Biochemist: The target is a Rap1a immunity protein domain-containing protein from Phenylobacterium.

Target sequence: MLWLMALTVVTALPPPVPTHPGFVDAAQLAAICSADGPEAEGPRALCLGYVTGAVDQLLARVPGRRPATVCPPADLTPKAAVDAVMRYARFAATGKGIGAADFVRFALERAYPCPVDRSRR

Starting minibinder: MELEAKRASDGKVVVMVGDPEADEQIMVKASPEDARRLIEAVLRSPSASAGLEVLREYDRRTQ

Modelled complex:
């Protein structure tokens, strides 16, 4: 009896390895993407580069992970992706410490949710 | 009032509350257990401003 209880001892998951927070947080990304005025060309190009890179990585799903959570149309444009991020950017002023790649994913999940029922045609 | 919760890549949960009428919003990152408690507290809140304050208080307490 006690051996059966010992056999059900939950194996501790490995302790989380300290992770890098990423190079850009949500507040920084929102500021870069919101830039306007005469010097905005640089920040806007940086915004586009970051968002498209994050989306490409997001859409490059590894087999064996959870199902995709972002289902964009096949003709998704870089501009549409940035627009989705900008709609979500209203939260970003308080988004220090929240990684910008996570923030891009949250924005895309809201704009392009996947169907919940995989059996549906 | 808007309430969302999303799992971050580090295993924590980001809870977001917004009031579009007041143009006020906040997000916090919390453990899954704390996030559950925050969500429950926000859902019991009588107003959007009370829901926002739930997250603001958590943010102050976890500094």

Structural biologist: All the structures and outcomes here are computed predictions, and none is a laboratory measurement.

Biochemist: What does Q25Y do on the binder's third strand?

Structural biologist: It scores above the starting design and becomes the baseline. Like glutamine, tyrosine hydrogen-bonds to the target's Arg90 and rests against Arg90 and Phe91. The partners are unchanged, so the gain may come from a broad ring fitting them better.

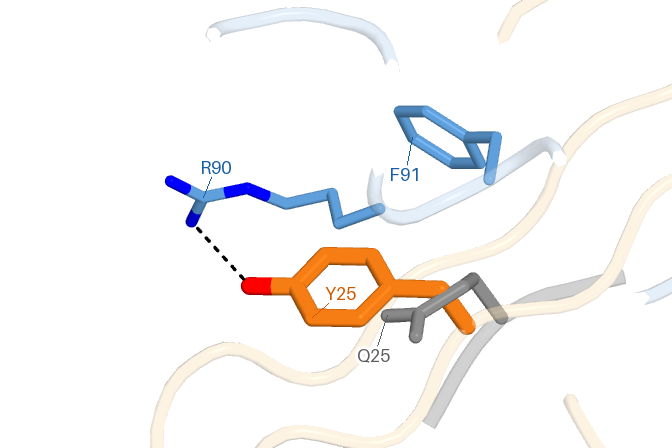
Q25Y beside Arg90 and Phe91, with the old side chain gray, the new one orange and target residues blue. The close-ups each come from a single predicted structure, whose polar contacts are dashed; the discussion ignores those that don't recur across predictions.

Biochemist: And A8R, on the first strand?

Structural biologist: That scores far below the baseline. Ala8 only grazes the target's Asp102, Arg105 and Phe106. Arginine forms a salt bridge with Asp102, but the binder's Ser9 loses both hydrogen bonds to that residue, and its Lys29 leaves the target's Ile98. The long side chain probably crowds its neighbors.

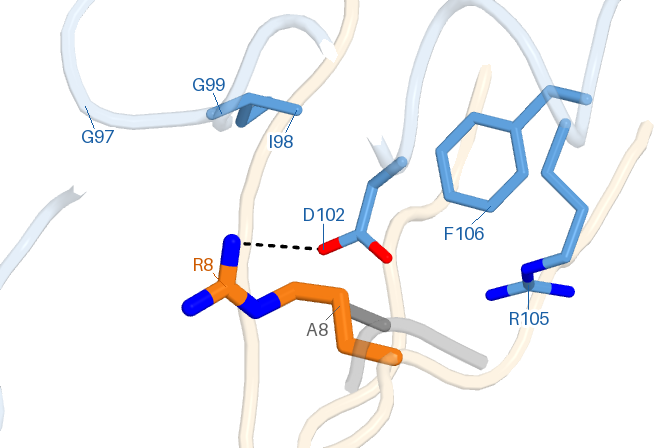
A8R near the target's Asp102, Arg105 and Phe106.

Biochemist: What about K12G with V17F, both on the second strand?

Structural biologist: The pair scores about level, so neither is kept. Position 12 has no steady target contact either way, and position 17 loses its faint touch on the target's Phe91. The binder shifts, trading contacts: its Pro20 reaches Phe91 while its Met16 lets go.

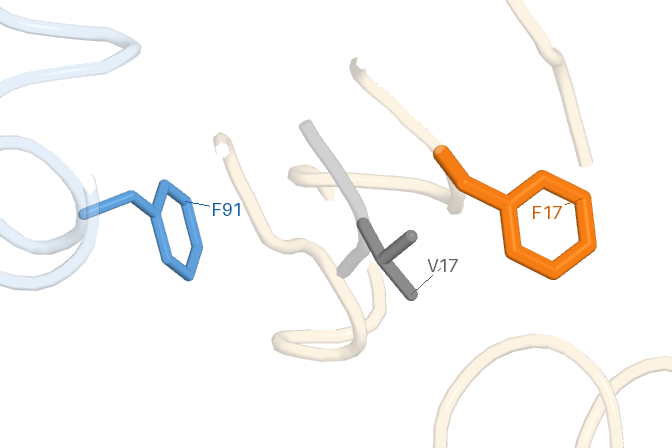
V17F with the target's Phe91.

Biochemist: What happens with K29G?

Structural biologist: The score hardly moves, and Lys29 stays. This third-strand lysine hydrogen-bonds to the target's Gly97 backbone and lies against Ile98, which glycine merely brushes. Those contacts appear dispensable.

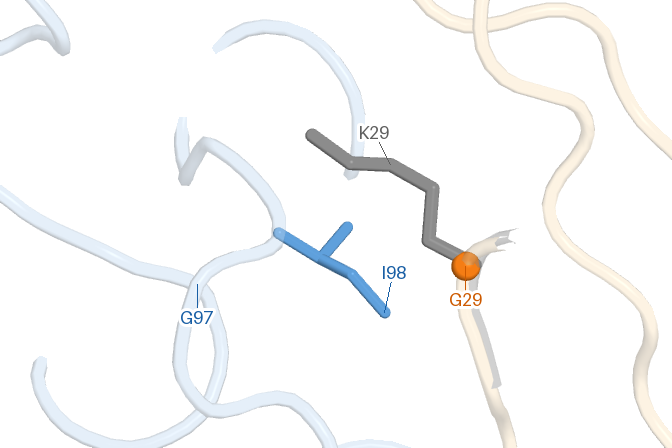
K29G beside the target's Gly97 and Ile98.

Biochemist: How do A8F and Y25F fare together?

Structural biologist: They score below the baseline. Phe8 meets the target's Ile98, Asp102, Phe103 and Phe106, but the binder's Arg7 loses its backbone hydrogen bond to the target's Arg105. Phe25 keeps its packing but, lacking a hydroxyl, drops the bond to the target's Arg90. Either mutation could be responsible.

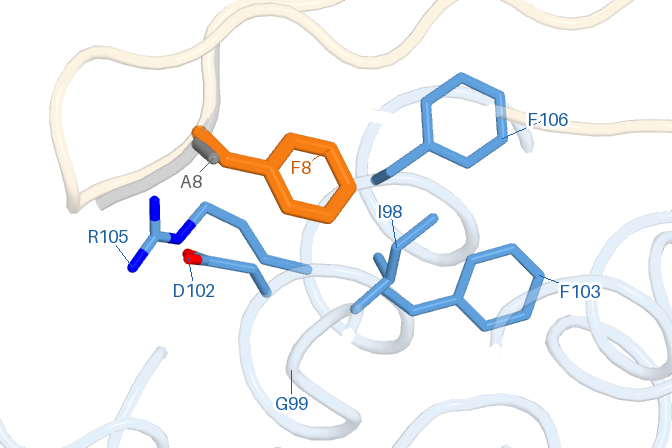
A8F among the target's Ile98, Asp102, Phe103 and Phe106.

Biochemist: And K29Y?

Structural biologist: This variant scores below the baseline. Tyrosine lies against the target's Gly97 and Ile98 without lysine's hydrogen bond. Glycine gives up that bond at no evident cost, so the likelier problem is a bulky ring against this loop.

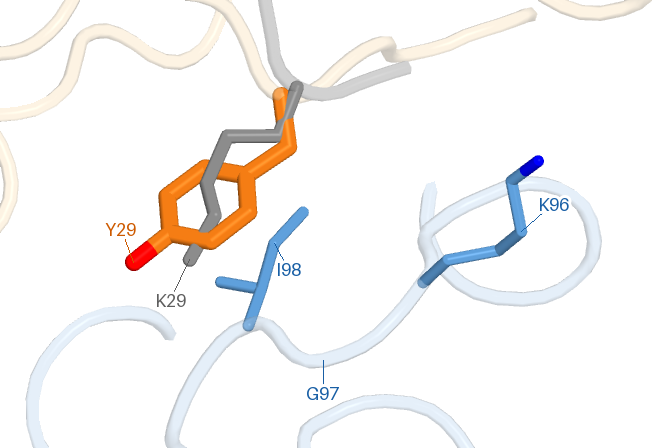
K29Y near the target's Lys96, Gly97 and Ile98.

Biochemist: What comes of V14W plus M16V on the second strand?

Structural biologist: Together they score far below the baseline. Trp14 retains valine's target partners, Ile98 and Phe106, while the short Val16 largely loses methionine's packing on the target's Tyr88 and Phe91. The binder shifts. Adding bulk at one spot and removing it nearby may spoil the fit, though the two effects can't be separated.

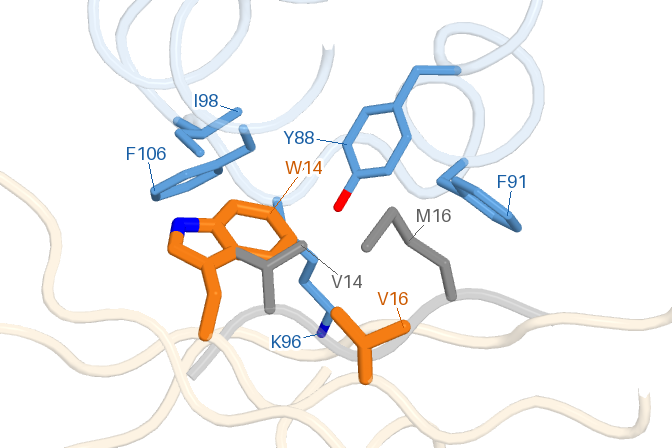
V14W and M16V with the target's Tyr88, Phe91, Ile98 and Phe106.

Biochemist: How does Y25L compare?

Structural biologist: Leucine scores below tyrosine. It abandons the target's Arg90 for Tyr88 and Ala92, keeps Phe91, and gains a backbone hydrogen bond with Ala93. The binder moves, and its Glu4 loses its bonds to the target's Tyr88 and Arg110. Hydrophobicity alone seems insufficient at position 25.

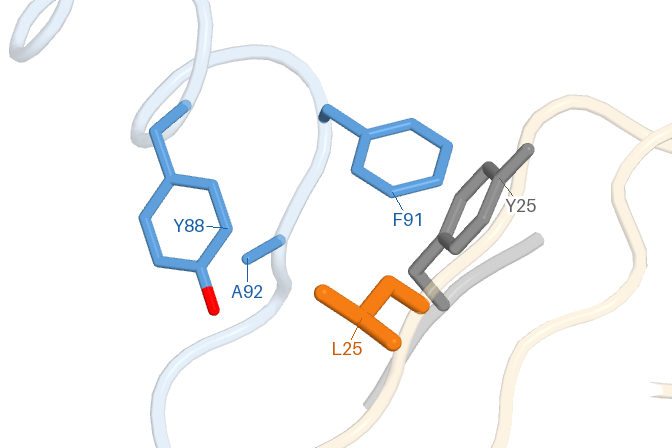
Y25L with the target's Tyr88, Phe91 and Ala92, the old binder overlaid on the new pose.

Biochemist: What about E4W on the first strand, with S9R in the loop after it?

Structural biologist: This variant scores above the baseline and replaces it. Glu4 has a hydrogen bond to the target's Tyr88 and a salt bridge to Arg110; tryptophan instead nestles against both, plus Phe91 and Phe106. Arg9 keeps serine's backbone bond to the target's Asp102 but swaps the side-chain bond for packing. The binder's Asp23 also gains a salt bridge to the target's Arg90. Covering the aromatic patch looks useful, but the pair alone can't establish that.

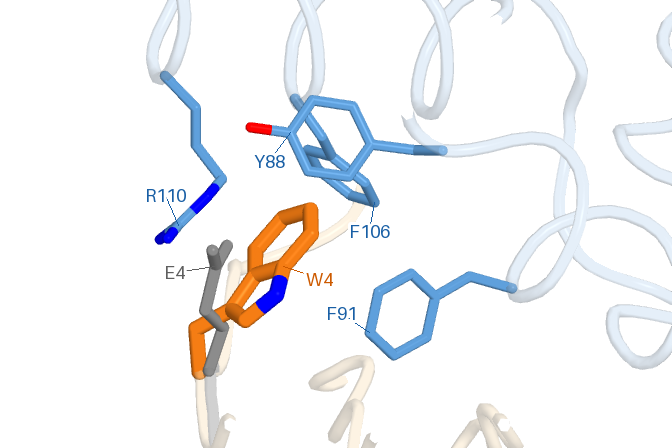
E4W with the target's Tyr88, Phe91, Phe106 and Arg110.

Biochemist: And K6W, on the same strand?

Structural biologist: It scores far below the new baseline. Lys6 lays its chain on the target's Phe106 and pairs its charge with Glu109. Tryptophan can't make that salt bridge, but the variant has no reliably predicted placement, so its contacts offer no explanation.

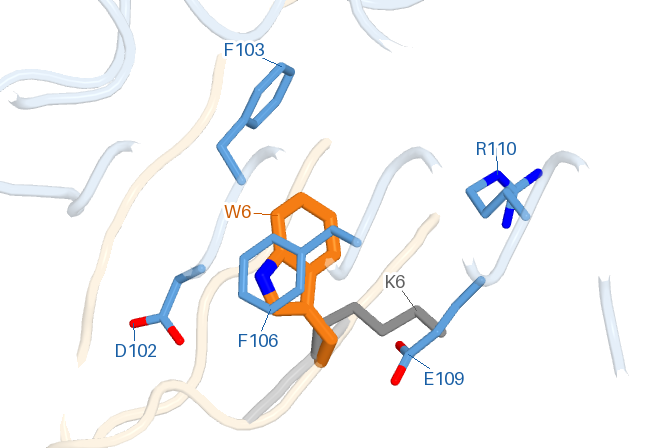
K6W overlaid on the earlier design's pose, near the target's Phe106, Glu109 and Arg110.

Biochemist: What does W4E do, with Arg9 still present?

Structural biologist: The variant scores far below the baseline. Glutamate recovers its bonds to the target's Tyr88 and Arg110, but the ring's packing across the aromatic patch is gone. This isolates position 4 and points to tryptophan as the source of the earlier gain.

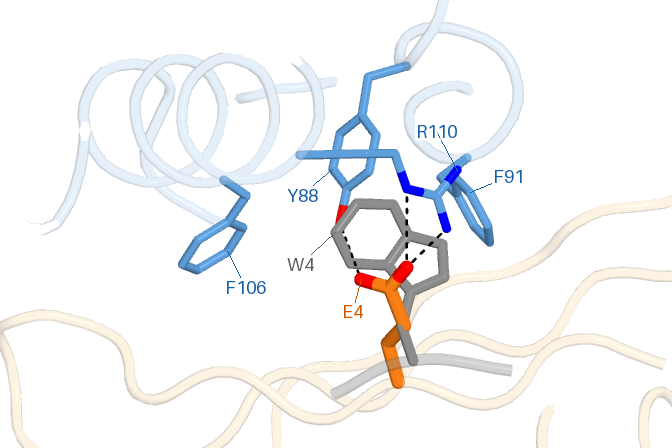
W4E with the target's Tyr88, Phe91, Phe106 and Arg110.

Biochemist: And W4E combined with I26D?

Structural biologist: That also scores far below the baseline. Position 4 makes the same trade. On the third strand, Asp26 hydrogen-bonds to the target's Thr94, which isoleucine only skims, while the binder's Met27 loses its backbone bond to Thr94. W4E alone is already very costly, so aspartate's share is unclear.

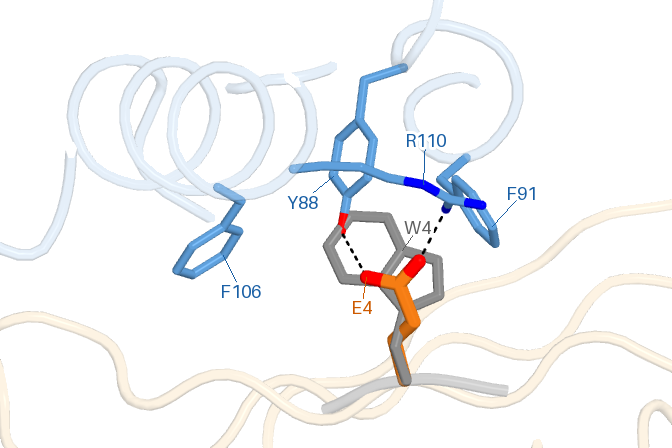
W4E, from the double mutant, with the target's Tyr88, Phe91, Phe106 and Arg110.

Biochemist: How does V17F do by itself?

Structural biologist: It scores below the baseline. Both residues make only glancing contact with the target's Phe91, but the binder's Trp4 now loses Phe91. The extra bulk may disturb that packing indirectly.

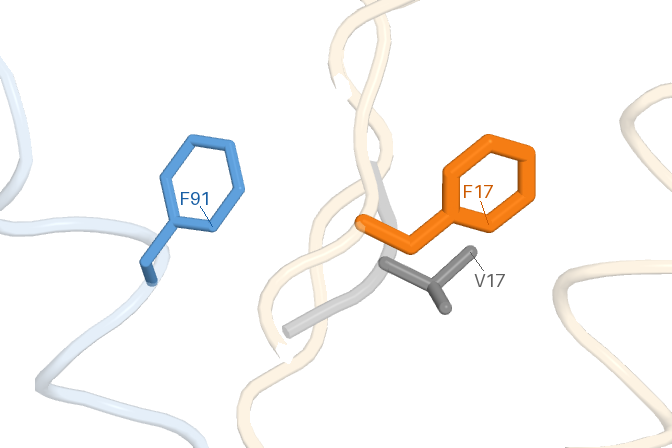
V17F as a single mutation, with the target's Phe91.

Biochemist: What about W4L with M27Y?

Structural biologist: The two score far below the baseline. Leu4 makes no lasting target contact. Met27, on the third strand, fits among the target's Phe91, Ala92, Gly95, Ile98 and Phe103, with a backbone bond to Thr94. Tyrosine loses Ala92, Phe103 and that bond, instead hydrogen-bonding to the Gly95 and Lys96 backbone. Both sites change, so neither takes sole blame.

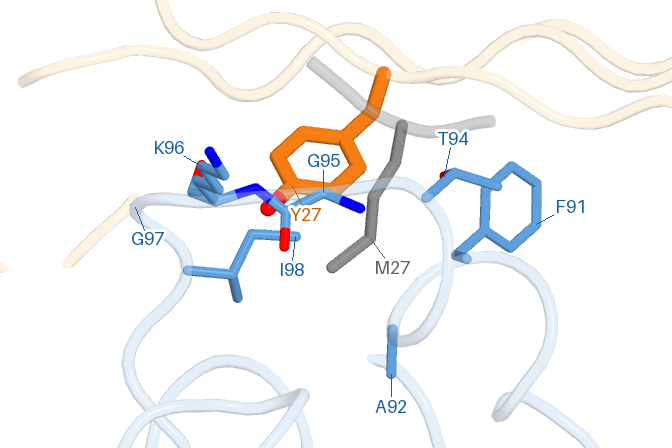
M27Y among the target's Phe91, Thr94, Gly95, Lys96 and Ile98.

Biochemist: And M27E alone?

Structural biologist: Glutamate scores far below methionine. It keeps the target's Thr94, Gly95 and Ile98 but loses Phe91, Ala92 and Phe103, and the binder's Trp4 parts from Phe91 and Phe106. A charge is probably unwelcome in this largely nonpolar site.

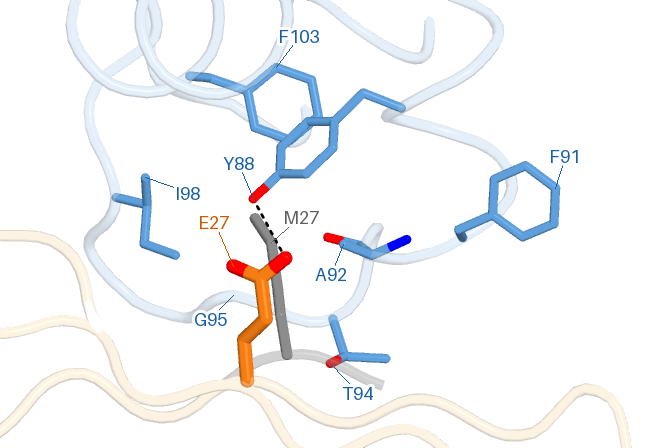
M27E among the target's Phe91, Ala92, Thr94, Ile98 and Phe103.

Biochemist: What does Y25R give?

Structural biologist: It scores below the baseline. Tyr25 here rests on the target's Arg90 and Phe91; arginine keeps only Phe91 and sits near the target's positive Arg110. The binder shifts, and its Trp4 loses the target's Tyr88 and Phe91. Charge repulsion and the missing ring may both contribute.

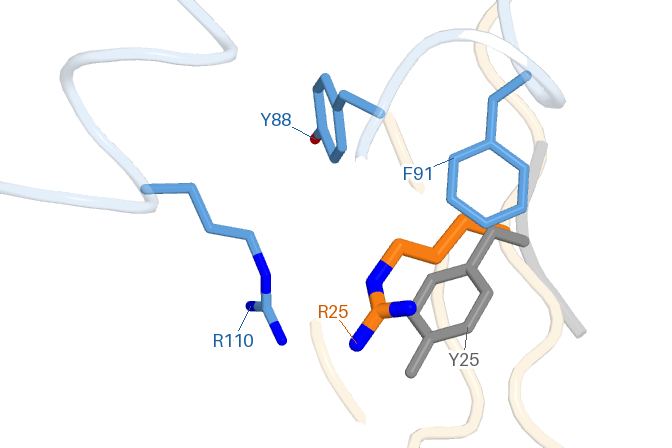
Y25R with the target's Tyr88, Phe91 and Arg110, the old binder overlaid on the new pose.

Biochemist: How about R9S?

Structural biologist: Serine scores above arginine, making this the baseline. The backbone bond to the target's Asp102 persists, and the side-chain hydrogen bond returns. A small hydroxyl apparently suits this aspartate better than a long cation does. So S9R was a liability carried along with a helpful mutation.

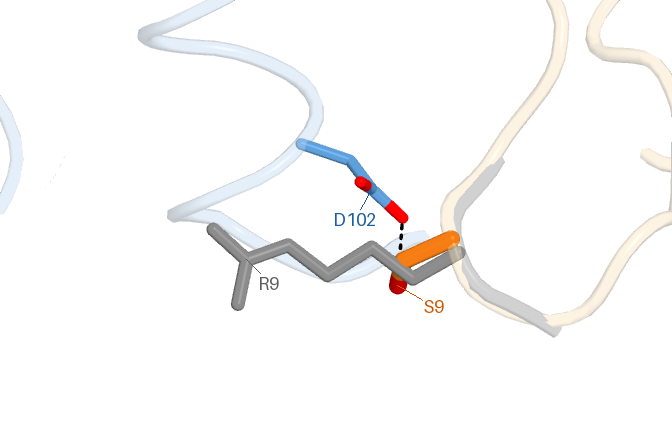
R9S beside the target's Asp102.

Biochemist: What does A8R do in this background?

Structural biologist: It again scores far below the baseline. Arginine presses on the target's Asp102, now without a salt bridge, while the binder's Met27 and Lys29 lose contacts with the target's Gly95 and Gly97. Every variant enlarging Ala8 falls short, which suggests limited room.

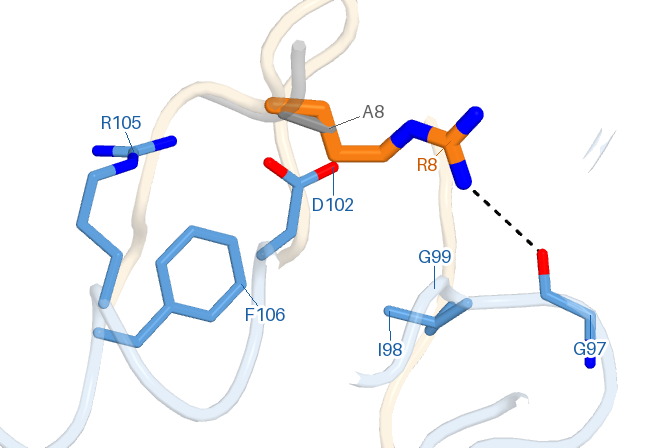
A8R near the target's Gly97, Ile98 and Asp102.

Biochemist: And W4Q?

Structural biologist: Glutamine scores far below tryptophan. It touches and hydrogen-bonds to the target's Tyr88 but loses Phe91, Phe106 and Arg110. Since a neutral residue fares poorly too, glutamate's drawback is probably more the missing ring than its charge.

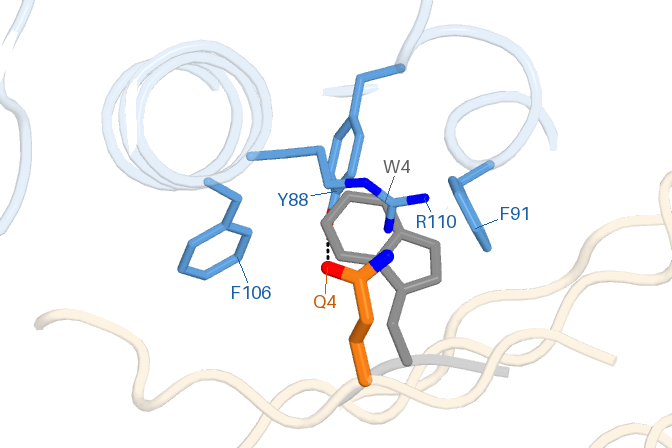
W4Q with the target's Tyr88, Phe91, Phe106 and Arg110.

Biochemist: Which design comes out best overall?

Structural biologist: The one carrying just E4W and Q25Y. It scores far above the start, with a confidently predicted interface.

Final sequence: MELWAKRASDGKVVVMVGDPEADEYIMVKASPEDARRLIEAVLRSPSASAGLEVLREYDRRTQ

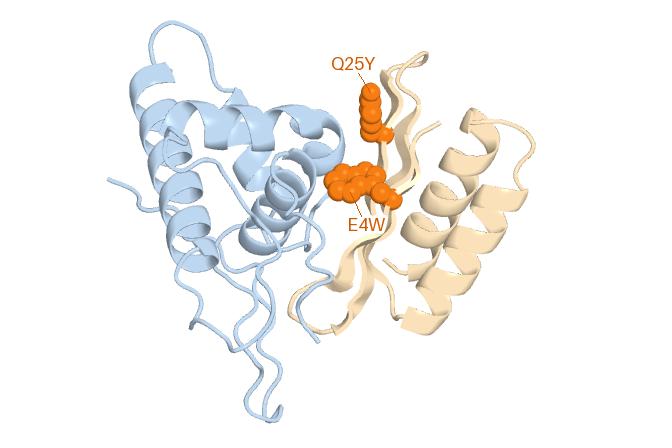
The final complex, with the target pale blue, the binder pale orange and side chains that differ from the start as orange spheres.

Biochemist: What does this target want from a binder?

Structural biologist: The predictions favor covering its aromatic patch. Tryptophan at binder position 4 spans the target's Tyr88, Phe91, Phe106 and Arg110, and tyrosine at 25 rests on Arg90 and Phe91. Methionine at 27 supplies a flexible nonpolar chain between the target's Phe91, Ile98 and Phe103. The binder's Val14 and Met16 add packing, though they are only tested together.

Around that core, the predictions favor lysine at binder position 6 for the target's Glu109, serine at 9 for Asp102, and a small residue at 8. The binder's Arg7 backbone bonds to the target's Arg105 and its Asp23 pairs with Arg90, but neither is varied. Lys29 can shrink with little predicted effect.

They disfavor smaller polar residues at binder position 4, negative charge at 27, leucine or arginine at 25, and added bulk at 6, 8, 17 or 29. A new salt bridge or hydrogen bond is no guarantee of better predicted binding, especially when it comes at the expense of existing contacts.